The target is a DUF5678 domain-containing protein from Bacteria, and the sequence shown may be one domain of it.

Target sequence: MAVGDFMTKEEIYAEFESEWIVLKDPVVENYEVKGGILVSHGKDRDAVYAKMSEIPIPRSIATMYTGKIPKGTAVVI

The binder is a nanobody, a single antibody domain that usually meets its target through three loops, CDR1 to CDR3.

Starting design: EVQLVESGGGLVQAGGSLRLSCVASGITISNHYMAWYRQPPGNERDWVATIYKDRIYYADSVKGRFTVSRDNAKNTLYLQMNSLEPEDTATYYCWDYNNRIWGQGTLVTVSS

The two are predicted to dock like this:
């Protein structure tokens, strides 16, 4: 686990419990994020997302949440 | 049985080059997420580079000096290391994210 490392989705879910995640240069397949370079992570969404402004002009950003979202629960994002 | 076997390590002077190989057997790695890591003496294992299909990602410390490639016909992953520095001294490992296996490692020593 380290900011700046490439991590797969499986590694992210194993390492970070109920955290918000920002990745740069994500691998996306079939509309699913499979991994990327870890930019920030943590339990405070606003603090984690604030790090997006540090990502250079490339527009390849993905976000994830590693906590559980109950089935049928709408997510307002 | 499934194995990753690294080779190509050795002693090289600063500024020199080496090419490492990672040969896979018992699995086909052409569609796998594969990586190179390195472990400097007495330190933790550090990420060097990851390759997935035609996309390659490098740690900042090696960007521009190291190049990853893959030969699918030989089921082999390569790490070309140029402009080597003493700080690159480490045991280099390949890693298969899909099978979660490490190779045995190959030692690279860069002397000044």
């Amino acid at each position: 686990m380290a900011v700046g490392d490439f991590m797969t989705k499986e590694e992210i879910y194993a390492e970070f419990e109920s955290e918000w995640i920002v990745l740069k240069d994500p691998v996306v397949e079939n509309y699913e994020v499979k991994g990327g370079i870890l930019v920030s992570h943590g339990k405070d969404r606003d603090a984690v997302y604030a790090k997006m402004s540090e990502i250079p002009i490339p527009r390849s950003i993905a976000t994830m949440y590693t906590g559980k979202i109950p089935k049928g629960t709408a997510v307002v994002i | 049985e499934v194995q990753l076997v690294e080779s190509g390590g050795g002693l090289v002077q600063a500024g020199g080059s080496l090419r490492l190989s990672c040969v896979a057997s018992g699995i086909t790695i052409s569609n796998h997420y594969m990586a190179w890591y390195r472990q400097p003496p007495g330190n933790e294992r550090d990420w060097v580079a990851t390759i997935y299909k035609d996309r390659i990602y490098y740690a900042d410390s090696v960007k521009g000096r190291f190049t990853v490639s893959r030969d699918n016909a030989k089921n082999t992953l390569y790490l070309q290391m140029n402009s080597l520095e003493p700080e690159d001294t480490a045991t280099y490992y390949c890693w298969d994210y899909n099978n979660r296996i490490w190779g045995q490692g190959t030692l690279v020593t860069v002397s000044s």

Residues are numbered sequentially along each chain as shown. Everything here, structures and outcomes alike, is a computer prediction; no assay has tested any of it.

In its modelled pose, the starting design sits mainly on strand residues of the target. Tyr33 in CDR1 and Tyr97 in CDR3 both touch the target's Thr8; Tyr33 also packs against Phe6, and Tyr97 against the helix residue Glu11. Binder residues Trp47, Thr50 and Tyr57 gather around Phe6 too, with Tyr57 reaching Asp25, Val27 and Ile37. At another edge, Tyr52 hydrogen-bonds to the target's Glu29 and Lys53 forms a salt bridge with it, while Arg55 packs on Val27 and hydrogen-bonds to the backbone of Pro26.

Each round below changes the best design so far, called the reference.

## Round 1: Y97W

Q: Tyr97 sits in CDR3. What does a larger aromatic do there?

A: Y97W comes out far behind in the prediction, so the starting design remains the reference. The original tyrosine packs against the target's Thr8 and Glu11. The model does not settle on a reliable position for Trp97, so its contacts can't be read. One possible reason is size: tryptophan is bulkier and may not fit the space tyrosine fills.

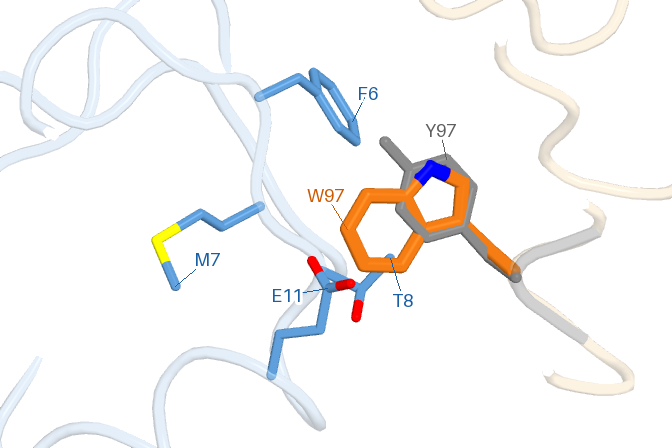
Close-up of Y97W laid onto the earlier design's pose, with the old side chain gray, the new one orange and the target's Phe6, Met7, Thr8 and Glu11 blue. Here and below, any dashes link polar atoms that lie close in one sampled model; the text goes by what most predictions agree on, which may be fewer bonds.

## Round 2: Y52N and K53N

Q: Tyr52 and Lys53 are neighbors in CDR2. What if both become asparagine?

A: The pair is computed to be strongly unfavorable, and the reference stays put. Before the change, Tyr52 packs on the target's Val27 and Glu29 and hydrogen-bonds to Glu29, while Lys53 forms a salt bridge with that same glutamate. Neither asparagine is placed with confidence. Losing an aromatic ring and a positive charge beside Glu29 probably hurts, but this round can't divide the blame.

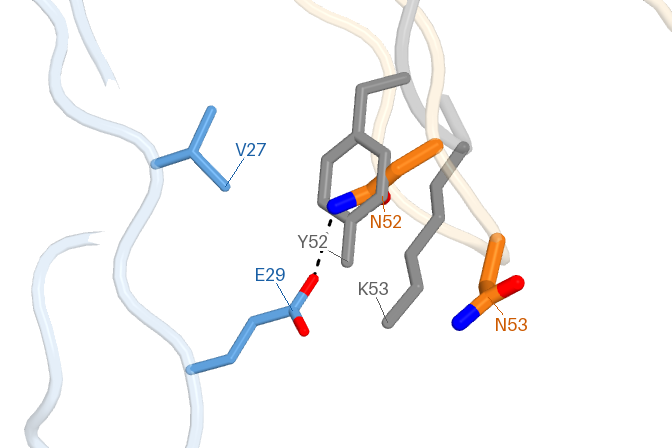
Close-up of Y52N and K53N beside the target's Val27 and Glu29.

## Round 3: Y97N

Q: Back to CDR3. How does a small polar side chain fare at position 97?

A: Y97N comes out behind in the prediction, though not as far as the largest setbacks, and is not carried forward. Tyr97 brings an aromatic ring to the target's Thr8 and Glu11; the model gives no dependable placement for Asn97. Asparagine is shorter and has no ring, so it likely offers less surface for packing.

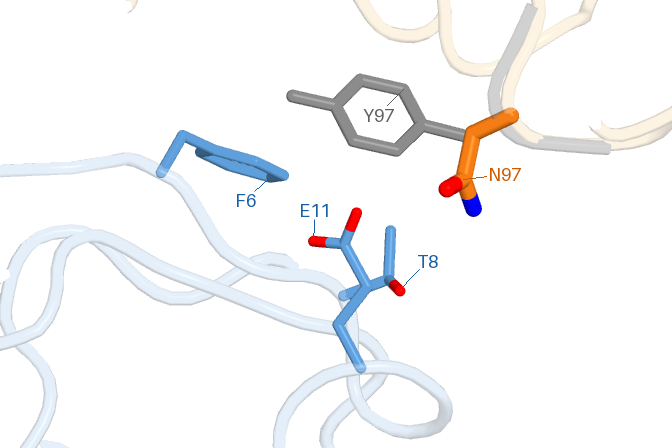
Close-up of Y97N laid onto the earlier design's pose, with the target's Phe6, Thr8 and Glu11.

## Round 4: Y33W and T50P

Q: This round pairs a CDR1 mutation, Y33W, with a CDR2 mutation, T50P. Do they help together?

A: The modelled interaction gets weaker, and the starting design is still the reference. Tyr33 packs on the target's Phe6 and Thr8, and Thr50 also packs on Phe6. With both replaced, neither new residue has a trustworthy position. Added bulk at 33 or proline's rigidity at 50 could be responsible; the data don't separate them.

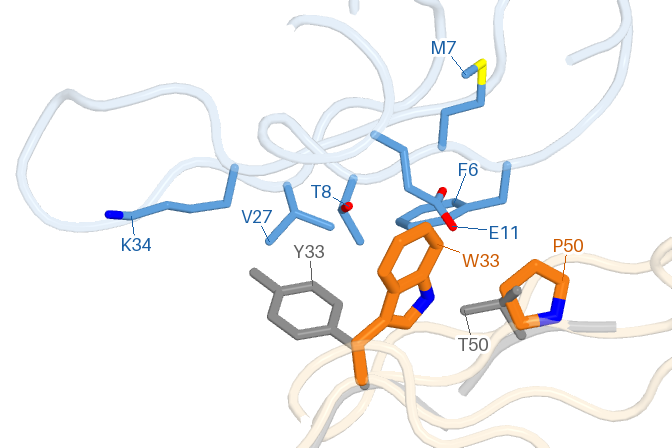
Close-up of Y33W and T50P laid onto the earlier design's pose, with the target's Phe6, Met7, Thr8, Glu11, Val27 and Lys34.

## Round 5: T50F and Y97W

Q: Y97W returns, now joined by T50F in CDR2. Does the company change its fate?

A: No: the double mutant falls far behind in the prediction, and the reference is unchanged. Thr50 is a small side chain against the target's Phe6, and Tyr97 packs on Thr8 and Glu11. Both replacements are larger aromatics, and neither settles into a clear pose. Crowding is a plausible reading, and Y97W already does badly alone, but the share due to T50F is unknown.

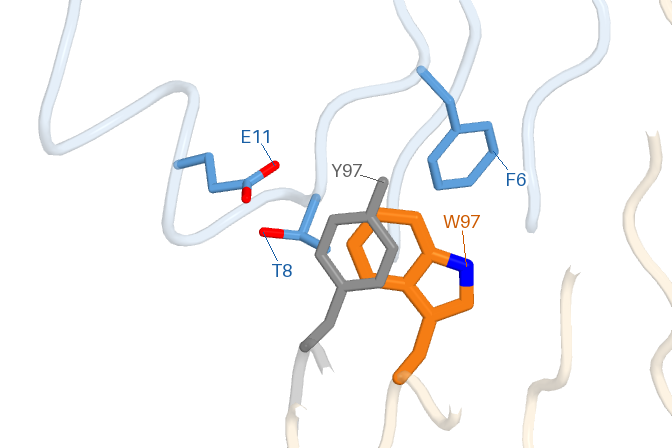
Close-up of Y97W, from the round that also carries T50F, with the target's Phe6, Thr8 and Glu11.

## Round 6: T50R and Y52H

Q: Two CDR2 positions change at once. Can arginine at 50 and histidine at 52 do the job?

A: This combination is computed to be far less favorable than the reference, which is kept. Thr50 touches the target's Phe6; Tyr52 packs on Val27 and Glu29 and hydrogen-bonds to Glu29. The model can't place either new side chain reliably. A long charged group facing Phe6 seems a poor match, though the loss of Tyr52 may matter as much.

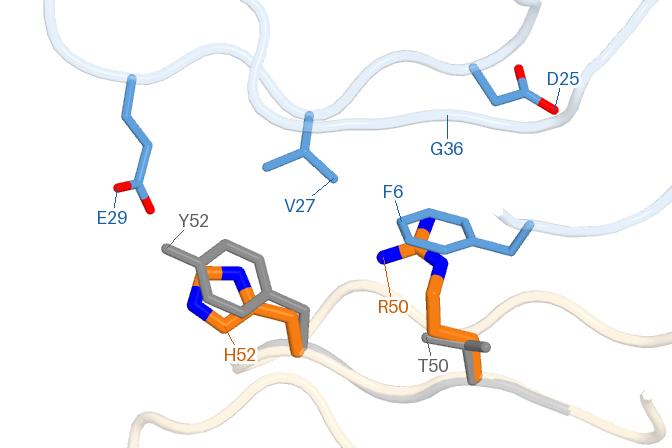
Close-up of T50R and Y52H laid onto the earlier design's pose, with the target's Phe6, Asp25, Val27, Glu29 and Gly36.

## Round 7: Y57K

Q: Tyr57 lies near the end of CDR2. What follows if it becomes lysine?

A: Y57K lands far behind in the prediction, leaving the starting design as the reference. Tyr57 packs on the target's Phe6, Asp25, Val27 and Ile37, and Lys57 has no confident placement among them. Although Asp25 is acidic, most of these neighbors are greasy, so a charged side chain is probably poorly suited here.

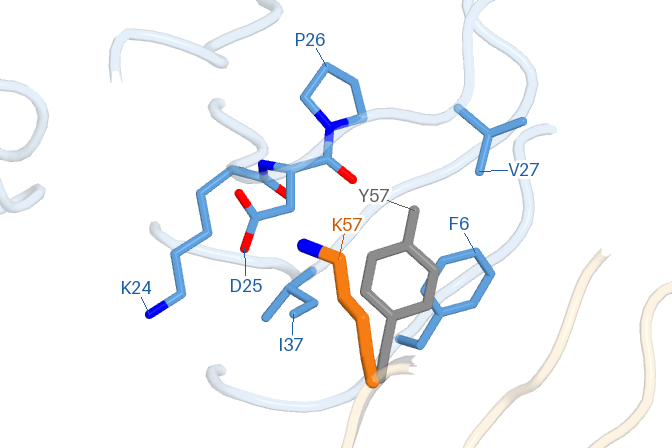
Close-up of Y57K laid onto the earlier design's pose, with the target's Phe6, Lys24, Asp25, Pro26, Val27 and Ile37.

## Round 8: Y57V

Q: The same position, but now a small greasy side chain. How does valine compare?

A: Y57V comes out ahead in the prediction and becomes the new reference. Val57 keeps the packing on the target's Phe6 and Ile37 but gives up Asp25 and Val27. Elsewhere, binder Asp60 gains a salt bridge with the target's Lys24 and Tyr97 now packs on Phe6, while Tyr52 loses its packing on Val27 and Glu29. A compact nonpolar side chain likely suits Phe6 and Ile37, with the shifts nearby perhaps contributing.

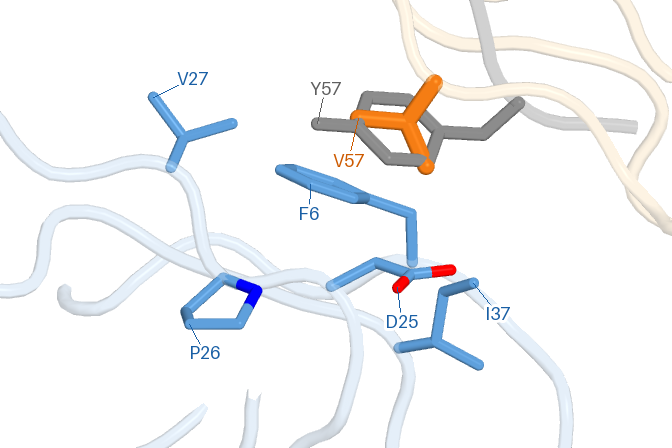
Close-up of Y57V with the target's Phe6, Asp25, Pro26, Val27 and Ile37.

## Round 9: Y52D

Q: With Val57 in place, attention returns to CDR2 position 52. What does an acidic side chain do?

A: Y52D is predicted to be far worse, so the Val57 design stays the reference. There, Tyr52 hydrogen-bonds to the target's Glu29. Asp52 gets no well-defined pose, but the chemistry suggests a problem: aspartate and glutamate are both negatively charged and should repel each other.

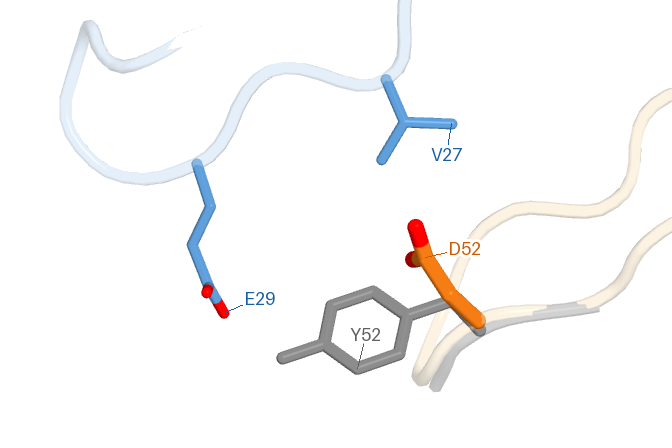
Close-up of Y52D laid onto the earlier design's pose, with the target's Val27 and Glu29.

## Round 10: Y33E and Y52W

Q: Here CDR1 receives a charge through Y33E, and CDR2 a larger aromatic through Y52W. What is the net effect?

A: The modelled interaction gets much weaker, and the reference holds. Tyr33 had packed on the target's Phe6 and Thr8, and Tyr52 had hydrogen-bonded to Glu29. Neither substitute can be located with confidence. Glutamate's charge is a likely mismatch for Phe6, yet Y52W could also be to blame.

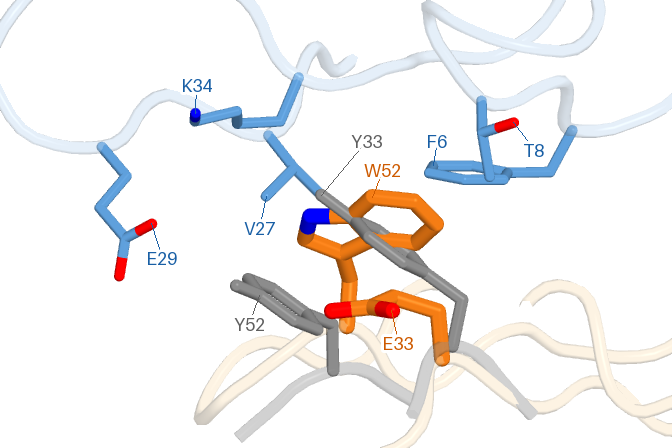
Close-up of Y52W and Y33E laid onto the earlier design's pose, with the target's Phe6, Thr8, Val27, Glu29 and Lys34.

## Round 11: Y97Q

Q: Can a longer polar side chain, glutamine, replace Tyr97 in CDR3?

A: Y97Q comes out behind in the prediction and is dropped. In the reference, Tyr97 packs on the target's Phe6, Thr8 and Glu11 and hydrogen-bonds to the backbone of Phe6. Gln97 packs only on Glu11, with a hydrogen bond to it. That new bond apparently doesn't make up for the aromatic packing lost at Phe6 and Thr8.

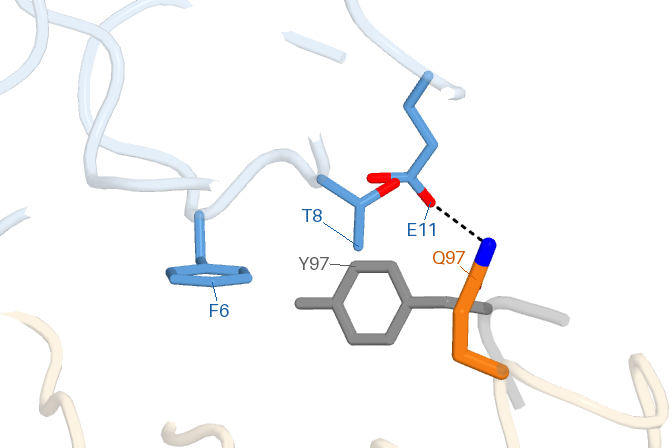
Close-up of Y97Q with the target's Phe6, Thr8 and Glu11.

## Round 12: Y33F and Y97F

Q: Two tyrosines, one in CDR1 and one in CDR3, each lose only a hydroxyl. Does that matter?

A: It does: the pair comes out far ahead in the prediction and becomes the reference. Phe33 keeps the target's Phe6 and Thr8 and adds Val27 and Lys34. Phe97 keeps its packing on Phe6, Thr8 and Glu11 but loses the hydrogen bond to the backbone of Phe6. Tyr52 also regains packing on Val27 and Glu29. Less polar rings may suit this surface better, though the two mutations are not separated.

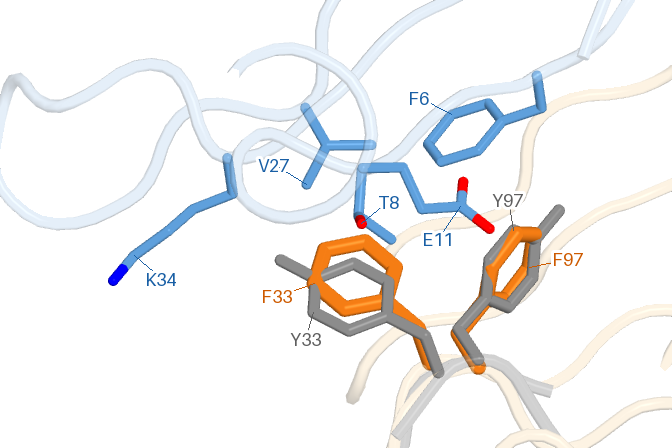
Close-up of Y33F and Y97F with the target's Phe6, Thr8, Glu11, Val27 and Lys34.

## Round 13: K53N and F97Y

Q: What if the hydroxyl returns at 97 while Lys53, in CDR2, becomes asparagine?

A: The prediction barely moves, and the Phe33, Val57, Phe97 design remains the reference. Tyr97 packs on the same target residues as Phe97: Phe6, Thr8 and Glu11. Asn53 exchanges lysine's salt bridge and packing with Glu29 for a hydrogen bond to it. Both swaps may be nearly neutral, or a gain and a loss may cancel.

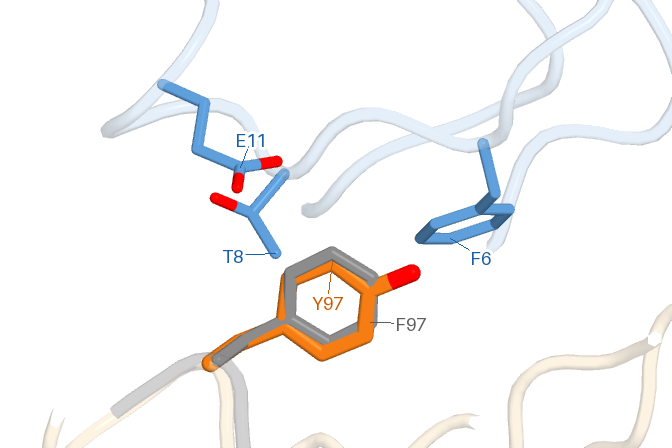
Close-up of F97Y, from the round that also carries K53N, with the target's Phe6, Thr8 and Glu11.

## Round 14: F33Y and F97M

Q: Now Tyr33 comes back in CDR1, and CDR3 tries methionine, which is greasy but not aromatic. How does this fare?

A: The double mutant is computed to be strongly unfavorable, so the reference stands. Tyr33 still packs on the target's Phe6 and Thr8 but loses Val27 and Lys34. Met97 keeps only Phe6, giving up Thr8 and Glu11, and Tyr52 loses Val27. The shrinking contacts fit the result, perhaps because methionine lacks a flat ring, but neither mutation can be singled out.

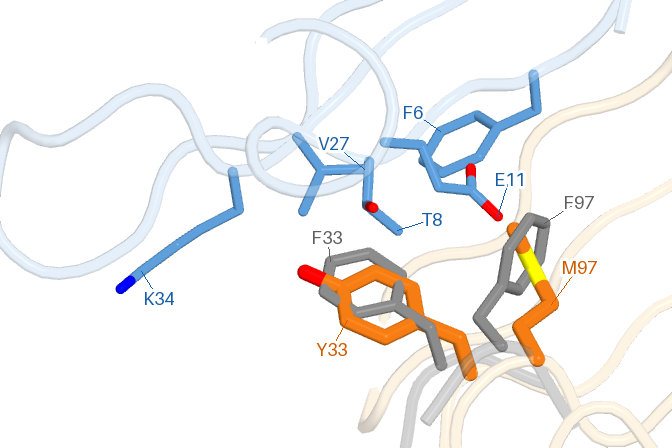
Close-up of F33Y and F97M with the target's Phe6, Thr8, Glu11, Val27 and Lys34.

## Round 15: Y52V

Q: Valine works at 57. Does it also work at 52, in the same loop?

A: Y52V falls far behind in the prediction and isn't adopted. Tyr52 packs on the target's Val27 and Glu29 and hydrogen-bonds to Glu29. Val52 instead touches Phe6, in a binder pose that differs from the reference. Valine can't make a side-chain hydrogen bond to Glu29, which may be part of the cost; the changed pose makes finer comparison unsafe.

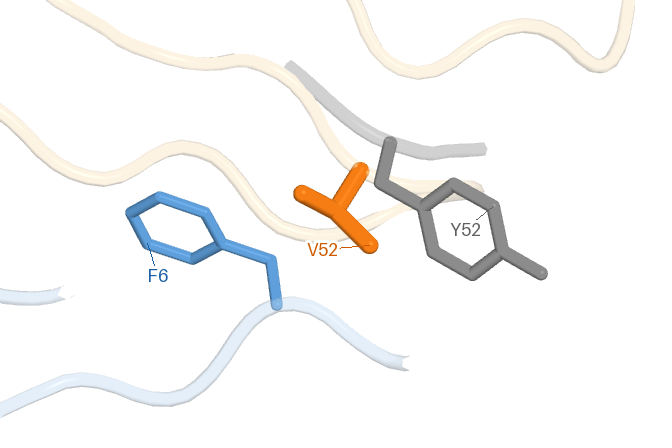
Close-up of Y52V, the old binder laid onto the new pose, with the target's Phe6.

## Round 16: R55D

Q: Arg55 is another CDR2 residue. What happens when its positive charge becomes negative?

A: R55D comes out level with the reference, which is kept. Arg55 packs on the target's Val27 and hydrogen-bonds to the backbone of Val28. Asp55 retains the Val27 packing but loses that bond. The hydrogen bond therefore seems to add little to the predicted binding.

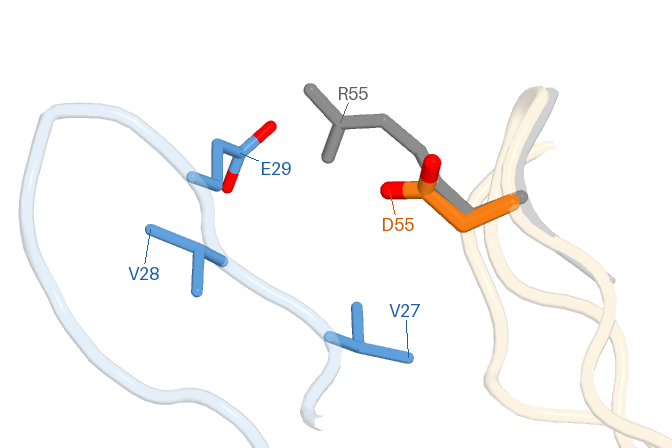
Close-up of R55D with the target's Val27, Val28 and Glu29.

## The final design

The best design overall carries Y33F, Y57V and Y97F, and comes out far ahead of the start in the prediction. Confidence in its modelled interface is moderate.

Final design: EVQLVESGGGLVQAGGSLRLSCVASGITISNHFMAWYRQPPGNERDWVATIYKDRIVYADSVKGRFTVSRDNAKNTLYLQMNSLEPEDTATYYCWDFNNRIWGQGTLVTVSS

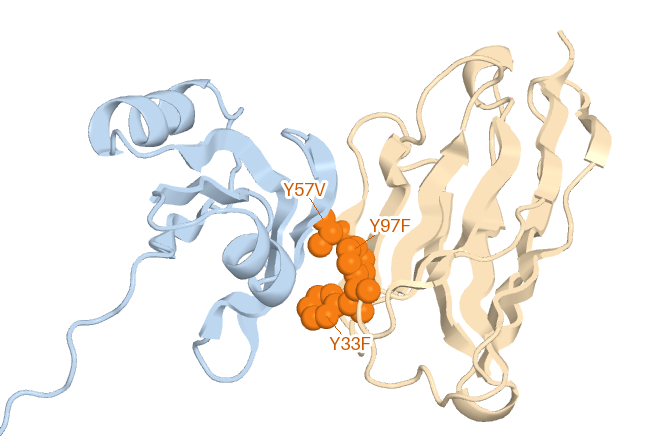
The whole final complex, with the target pale blue, the binder pale orange and the side chains that differ from the start as orange spheres.

## What this target wants from a binder

The predictions favor a greasy, aromatic center around the target's Phe6. At 97, an aromatic ring of moderate size does best: phenylalanine and tyrosine both serve, while tryptophan, asparagine and glutamine fall behind. Methionine also fails, but alongside F33Y. At 33, phenylalanine looks promising, though its gain arrives together with Y97F. At 57, small and nonpolar valine beats tyrosine, and lysine should be avoided.

Beside Glu29, tyrosine at 52 is the choice to keep. Aspartate and valine each fail there alone, and asparagine, histidine and tryptophan fail in combinations. Lys53 offers a salt bridge to Glu29, but asparagine may be tolerated, and position 55 accepts even a reversed charge. Thr50 is best left alone for now: proline, phenylalanine and arginine all appear in losing pairs, so its own role is unproven.